Scientist: The target is glutaredoxin from Staphylococcaceae.

Target sequence: MKLIVLKKSNCMPCSMVERFLQGKLDGINHEILSVEESEGMEVAGMYGVMQVPVLIALDDNGVIIEKVGGYNPEAIDGILSKFGVDNG

Starting minibinder: DSMERTLRAMVNILEKMLEKDPSKQKARRAFGAVVQALHKERRRFPRLYRRALRIKQKLILAQ

The two are predicted to dock like this:
């Protein structure tokens, strides 16, 4: 499983998501990518993303398990629990 | 190539719709789907794919 975080600069909700994620990604296979860069834009194209921030949980075949948009702590904790993160 | 003409027409139409109303969610979802289709065909239509990606980037960054 892999977690992708898509963001952009000068984006308050993106900053809130990143701050909420501090210390919660340890031991999780993840990438944080900006849609301002080629790789982030390519991933946005691949998965039909039209807004940031977004978290995308992918299985080992690159298929979406779950997608969470915006700053939503409850939904973000839900997606992290799929990776075995204790929210508690 | 009829697939390329169809996808190009969809990009043109959706670009115009989203220029007039960038927040129109149906048009945004349709454009996301078109870019996703172009990603699958990016080896066949690389220039159209790159054009569509630049339009998408502009839409995301303007939020």
């Amino acid at each position: 499983m892999k977690l992708i975080v898509l963001k952009k600069s000068n984006c308050m909700p993106c900053s809130m998501v990143e701050r909420f994620l501090q210390g919660k990604l340890d031991g999780i296979n993840h990438e944080i990518l900006s849609v301002e860069e080629s790789e982030g834009m390519e991933v946005a194209g691949m998965y039909g993303v039209m807004q940031v921030p977004v978290l995308i949980a992918l299985d080992d075949n690159g298929v979406i398990i779950e997608k969470v948009g915006g700053y939503n702590p409850e939904a973000i904790d839900g997606i992290l629990s799929k990776f075995g993160v204790d929210n508690g | 190539d009829s697939m390329e003409r169809t996808l190009r027409a969809m990009v043109n139409i959706l670009e115009k719709m989203l220029e007039k109303d960038p927040s129109k969610q149906k048009a945004r979802r349709a454009f996301g789907a078109v870019v996703q289709a172009l990603h699958k065909e990016r080896r066949r239509f690389p220039r159209l794919y790159r054009r569509a990606l630049r339009i998408k980037q502009k839409l995301i960054l303007a939020q």

All structures and binding effects here are computed, and only experiments could confirm them.

The first mutant is Gln36His/His39Met. The binder's Gln36 hydrogen-bonds to the backbone of target Met46, and His39 rests against the same residue. What happens?

Colleague: Computed binding goes down sharply, so the starting design remains our reference, the best so far. The mutant has no reliable placement on the target, so its contacts are unknown. It may lose its hold around Met46, but neither mutation can be singled out.

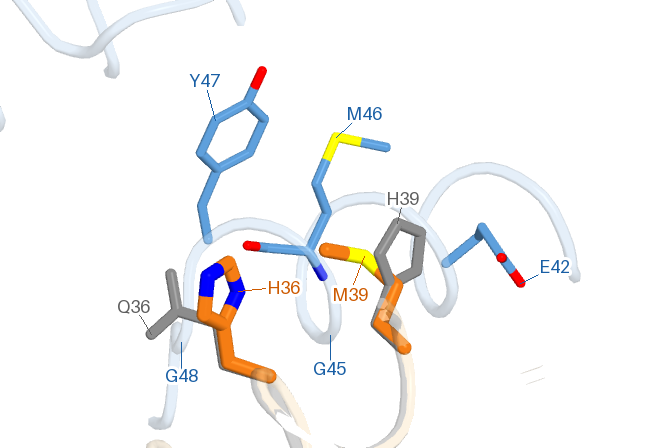
Gln36His/His39Met overlaid on the reference pose, with old side chains gray, new ones orange and target residues, including Met46 and Tyr47, blue. Only one of the repeated predictions is pictured each time, with dashes for its possible hydrogen bonds; the text goes by what most predictions agree on, which may be fewer bonds.

Scientist: Phe31, on the binder's second helix, lies against Met50 in a target loop. What does Phe31Gly do?

Colleague: It ranks lower than the reference, and its position is uncertain. Glycine removes the ring covering the methionine and may also loosen the helix.

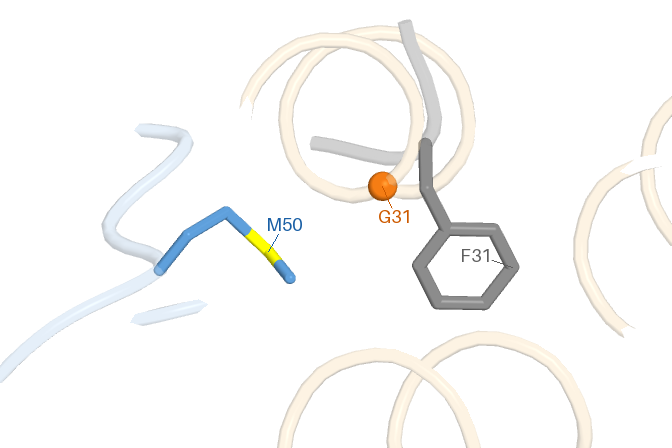
Phe31Gly overlaid on the reference pose beside target Met50.

Scientist: And Phe31Val, at that same contact?

Colleague: That is disfavored too, again without a dependable pose. Both replacements are smaller than phenylalanine, which suggests that reaching target Met50 takes a large side chain.

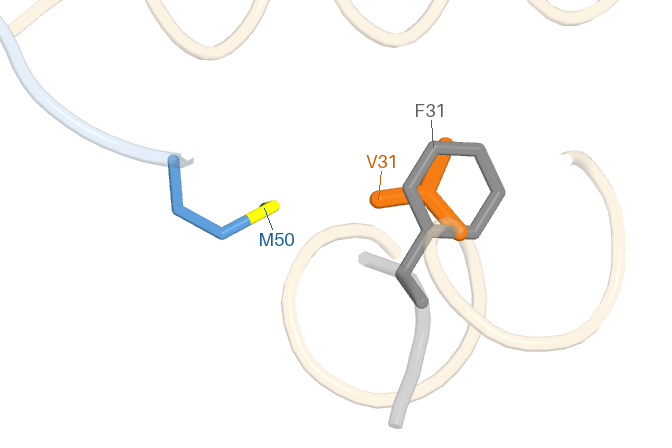
Phe31Val beside target Met50.

Scientist: Leu59, on the binder's third helix, also touches target Met50. How does Leu59Tyr fare?

Colleague: It ranks far lower, and no clear binding arrangement emerges. The bulky, rigid ring may not fit where leucine does.

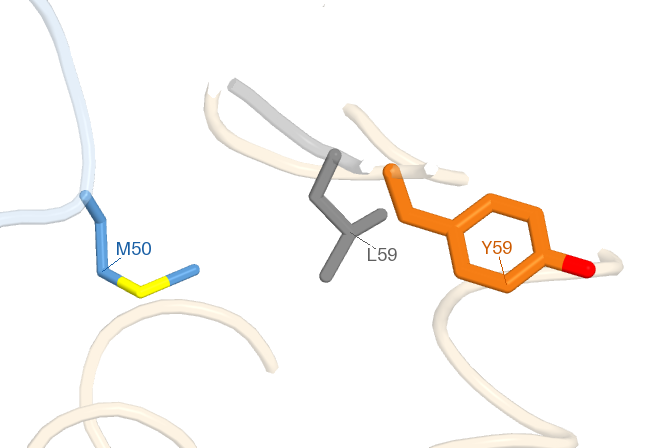
Leu59Tyr overlaid on the reference pose near target Met50.

Scientist: What about Lys56Ile/Ile60Ser? Binder Lys56 lies against target Ala44, Gly45 and Met50 and hydrogen-bonds to the Val49 backbone. Binder Ile60 touches target Met50 and Val52, while its backbone bonds to Lys8.

Colleague: The pair is expected to hurt, and the new contacts are unresolved. Isoleucine cannot supply lysine's hydrogen bond, and serine offers little nonpolar surface, so either could be responsible.

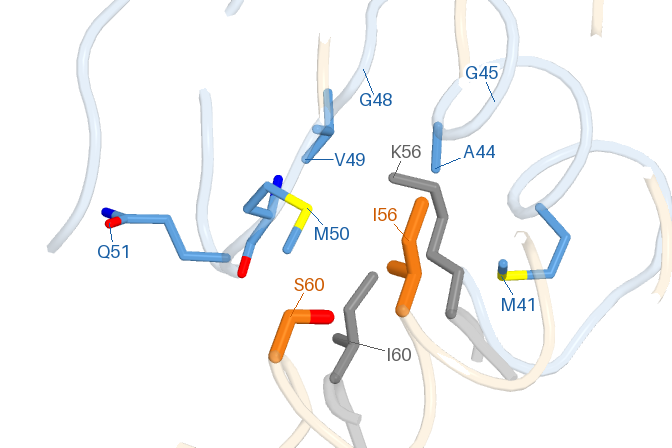
Lys56Ile/Ile60Ser with target Ala44, Gly45, Val49 and Met50.

Scientist: Next is Gly32Ile/His39Phe. Binder Gly32 just grazes target Gly48 and Met50, while binder His39 meets target Met46.

Colleague: Computed binding goes down, with no trustworthy pose. Isoleucine might crowd the target loop, or phenylalanine might suit the site less well than polar histidine.

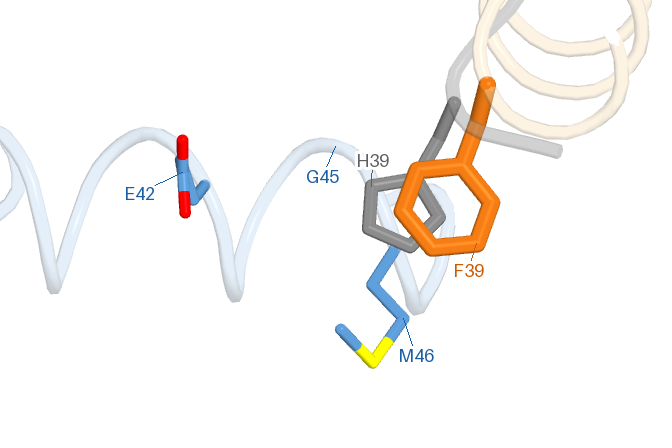
His39Phe near target Glu42, Gly45 and Met46.

Scientist: Arg50, on the binder's third helix, makes no lasting target contact. Does Arg50Lys matter?

Colleague: It ranks about the same and is not kept. Lysine makes no stable contact either, and it preserves the positive charge, so the target probably encounters little difference.

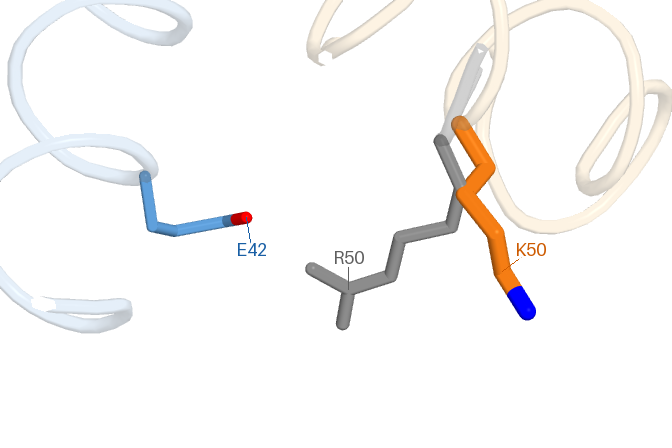
Arg50Lys with target Glu42.

Scientist: How about Leu59Ile, back at the binder leucine that touches target Met50?

Colleague: It is computed to be unfavorable, and the binder's placement is unclear. Isoleucine matches leucine in size but branches closer to the backbone, so shape seems to matter here as well as bulk.

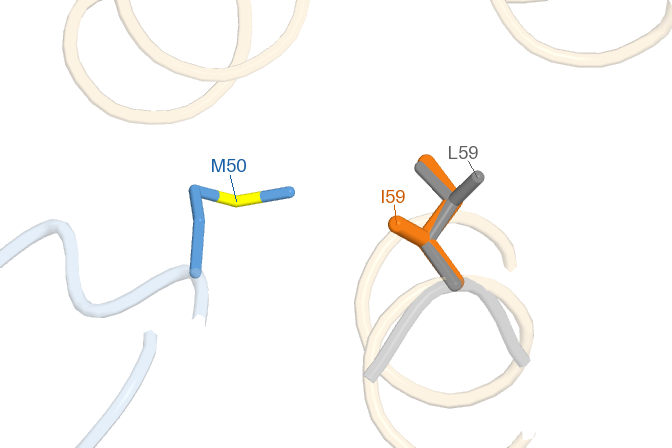
Leu59Ile beside target Met50.

Scientist: Binder Val35 sits against target Gly45, whereas binder Ala37 has no regular partner on the target. What comes of Val35Leu/Ala37Ile?

Colleague: The calculation disfavors it and gives no firm pose. A glycine lets the target helix approach closely, which may suit compact valine better than leucine, though Ala37Ile could also contribute.

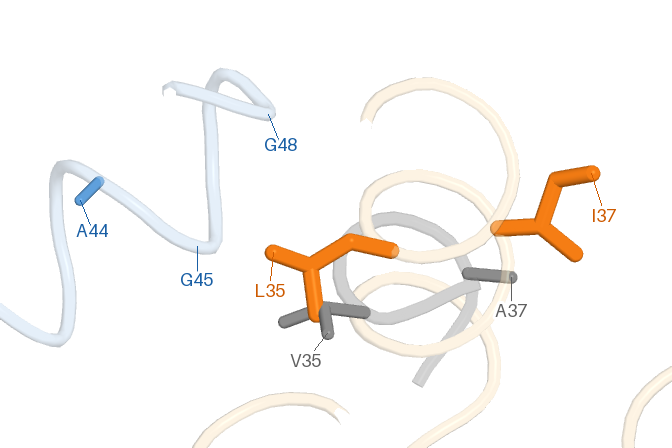
Val35Leu/Ala37Ile with target Ala44, Gly45 and Gly48.

Scientist: Consider Tyr49His/Ile60Tyr. Binder Tyr49 touches and hydrogen-bonds to target Glu42, and binder Ile60 nestles against target Met50 and Val52.

Colleague: Computed binding goes down steeply, leaving no reliable contacts to inspect. Histidine may be too short to reach the glutamate, and tyrosine too large for isoleucine's place, but the effects cannot be separated.

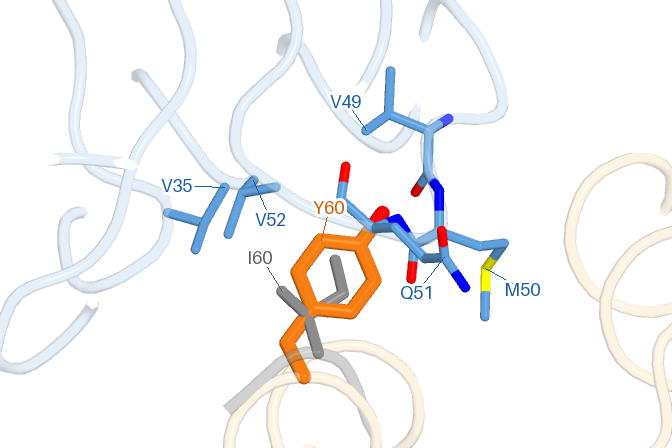
Ile60Tyr overlaid on the reference pose near target Val35, Met50 and Val52.

Scientist: What if Leu59Phe replaces the binder leucine beside target Met50?

Colleague: It is strongly disfavored, with an uncertain pose. Phenylalanine lacks tyrosine's hydroxyl, so that group alone is unlikely to explain the Leu59Tyr result. Together with Leu59Ile, this points to a preference for leucine's shape.

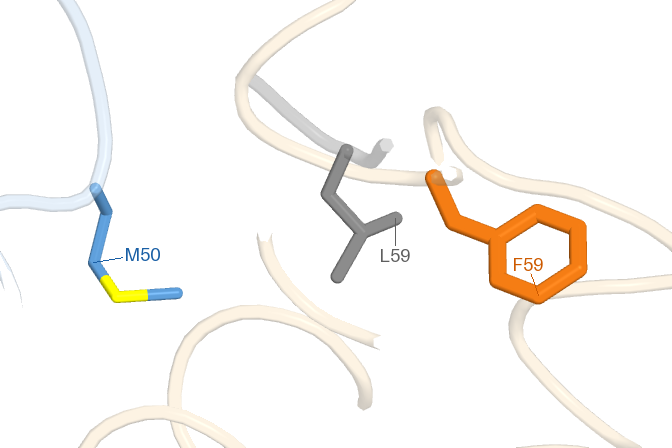
Leu59Phe beside target Met50.

Scientist: Arg29Glu reverses a charge on the binder's second helix, at a position with no persistent target contact. What follows?

Colleague: Computed binding goes up, and this mutant becomes the reference. Glu29 also stays clear of the target, while binder Ile60 gains contact with target Met41. The contacts offer no direct explanation, though glutamate may ease repulsion in this positively charged helix.

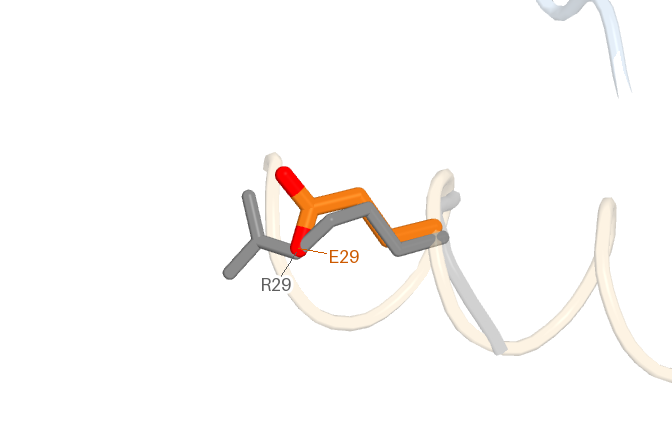
Arg29Glu, with no target residue close enough to draw.

Scientist: On that background comes Gln36Tyr/Tyr49His. Binder Gln36 bonds to the backbone of target Met46 and touches Tyr47, and binder Tyr49 bonds to target Glu42.

Colleague: It ranks far below the reference and cannot be placed with confidence. Those hydrogen bonds may be lost. Both mutants containing Tyr49His fall heavily, which casts suspicion on it, but neither isolates it.

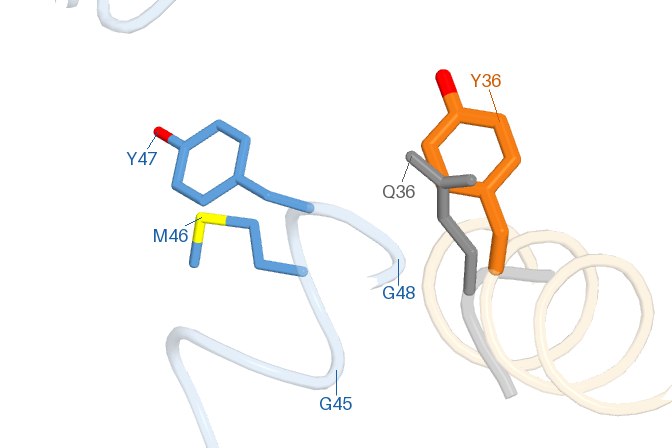
Gln36Tyr near target Met46, Tyr47 and Gly48.

Scientist: What about Lys40Arg/Lys56Gln? Binder Lys40 has no consistent target contact. Binder Lys56 now touches target Met41, Ala44 and Met50 and bonds to the Val49 backbone.

Colleague: This ranks far higher, and both mutations join Arg29Glu in the reference. Arg40 stays off the target. Gln56 keeps lysine's contacts and adds a hydrogen bond to the backbone of target Ala44. Elsewhere, binder Arg42 gains a salt bridge to target Glu42, and binder Ile60 leaves target Met41.

A neutral amide can both donate and accept hydrogen bonds and costs less to bury than a charge. That makes Gln56 a plausible cause, although a contribution from Arg40 cannot be excluded.

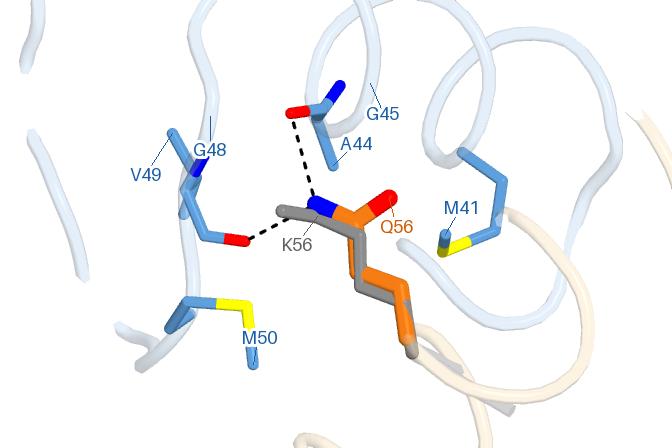
Lys56Gln among target Met41, Ala44, Val49 and Met50.

Scientist: Binder Gln36 currently bonds to the target's Met46 backbone and lies along Tyr47 and Gly48. How does Gln36Met compare?

Colleague: Computed binding is essentially unchanged, so the reference keeps glutamine. Methionine still covers Tyr47 and Gly48 but loses the hydrogen bond, and binder Arg42 loses its salt bridge. A flexible side chain lying along this surface may matter more than the bond.

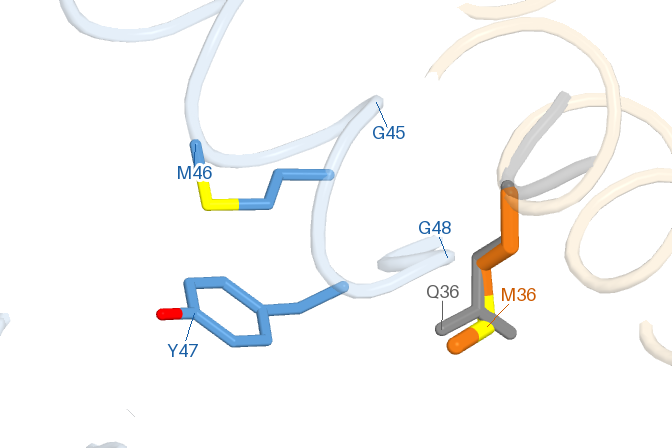
Gln36Met near target Met46, Tyr47 and Gly48.

Scientist: And Ile60Ser by itself, changing the binder side chain that meets target Met50 and Val52?

Colleague: It is expected to hurt badly, and no settled pose appears. Serine could in principle keep the backbone bond to target Lys8, so lost hydrophobic packing is the likelier cause.

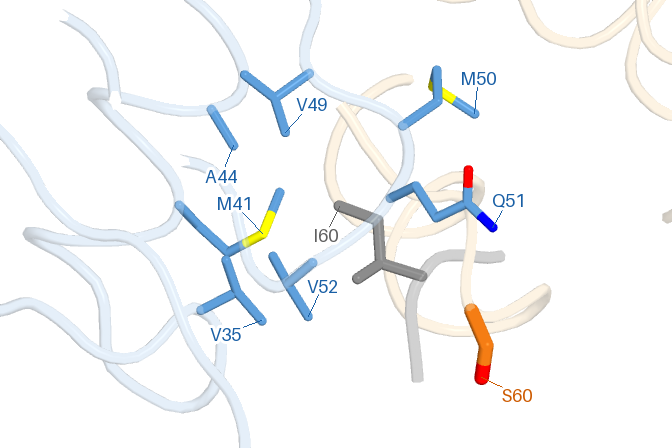
Ile60Ser overlaid on the reference pose near target Val35, Met50 and Val52.

Scientist: Gly32Val adds a side chain where the binder only brushes target Gly48 and Met50. What is the result?

Colleague: It ranks lower. Valine does sit against both residues, and binder Arg28, Ile60 and Gln63 gain packing against target Met50, Val35 and Gln51, respectively. However, binder Gln36 leaves target Tyr47, binder Leu53 leaves target Met41, and binder Arg42 loses its salt bridge. The added bulk seems to shift the binder toward the target's loops and away from its helix.

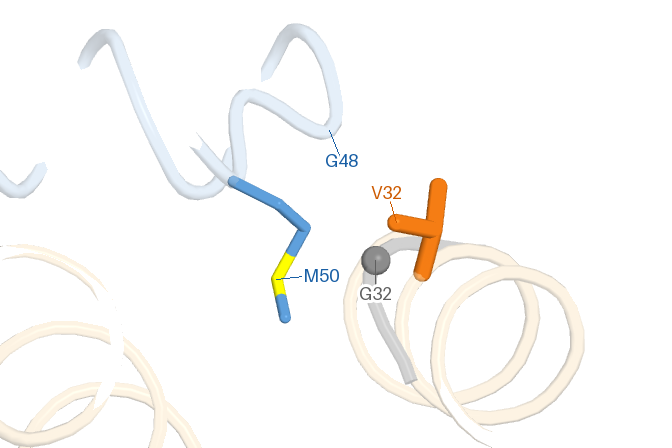
Gly32Val beside target Gly48 and Met50.

Scientist: Gly32Tyr/Leu59Phe changes that same glycine along with the binder leucine against target Met50. How do they fare together?

Colleague: They are computed to be very unfavorable. Tyr32 touches target Gly48, but Phe59 has no stable target contact. Binder Arg28 trades its hydrogen bond to the target's Met50 backbone for one to Gln51, while binder Gln36 and Arg42 lose their bonds to target Met46 and Glu42. Leu59Phe is already strongly disfavored alone in the starting design, so tyrosine's share is unclear.

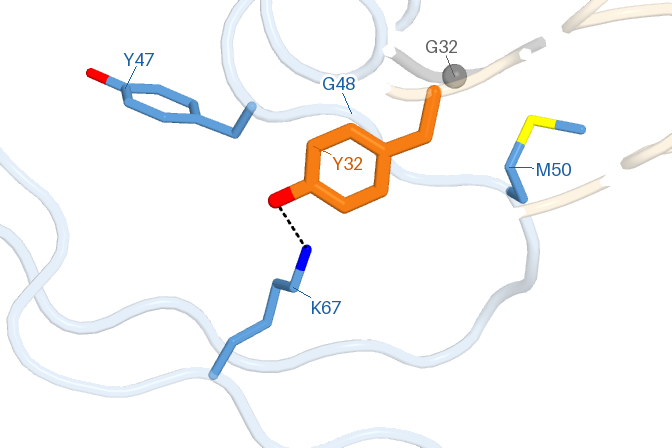
Gly32Tyr with target Tyr47, Gly48, Met50 and Lys67.

Scientist: Thr6, on the binder's first helix, has no sustained contact with the target. What does Thr6Glu do?

Colleague: It ranks about level with the reference and is not adopted. Glu6 also stays out of the interface, which probably explains that. Binder Arg28 gains packing against target Met50, and binder Arg42 loses its salt bridge.

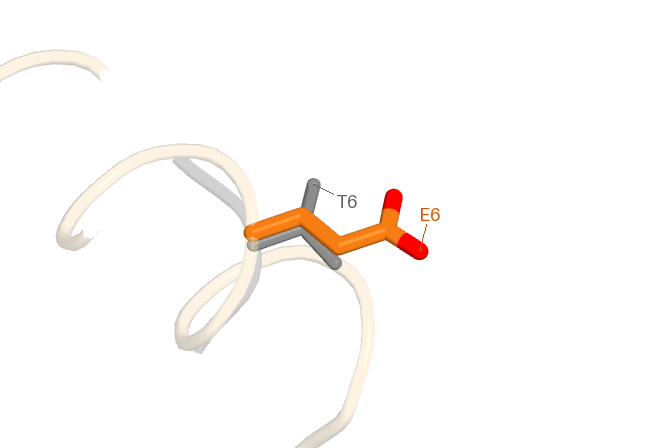
Thr6Glu, with no target residue near enough to show.

Scientist: Which design ranks highest overall?

Colleague: The one carrying Arg29Glu/Lys40Arg/Lys56Gln. Its computed binding is far above that of the start, and its interface is predicted with confidence.

Final sequence: DSMERTLRAMVNILEKMLEKDPSKQKAREAFGAVVQALHRERRRFPRLYRRALRIQQKLILAQ

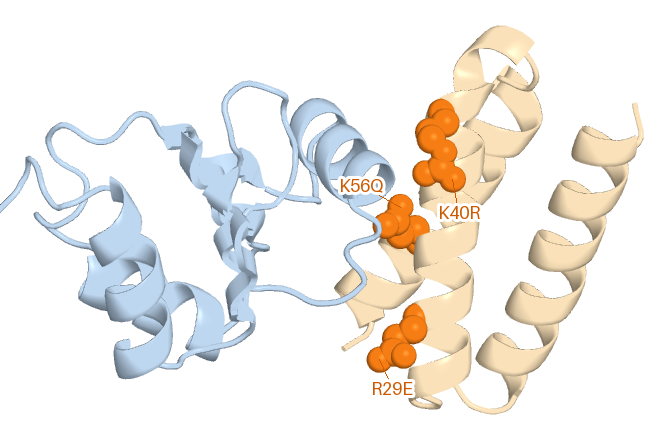
The whole final complex, with the target pale blue, the binder pale orange and the Arg29Glu/Lys40Arg/Lys56Gln side chains as orange spheres.

Scientist: So what does this target want from a binder?

Colleague: The predictions favor closely fitted hydrophobic side chains around target Met50. On the binder, that means a large ring at Phe31, leucine's shape at Leu59, and nonpolar bulk at Ile60, which also reaches target Val52.

They also favor polar groups that meet the target's backbone. Binder Gln56 bonds to target Ala44 and Val49, and binder Arg28 and Gln57 to target Met50 and Val35, respectively. The evidence for Gln56 comes paired with Arg40, and positions 28 and 57 are untested.

Along the target helix, the favored design keeps binder Val35, His39 and Tyr49, though these change only in double mutants. Binder position 36 accepts flexible glutamine or methionine, and away from the contacts, glutamate is preferred to arginine at 29.

The calculations argue against shrinking binder position 31, placing isoleucine or an aromatic ring at 59, or putting serine at 60. They also favor leaving glycine at 32, where valine gains contacts at the expense of others.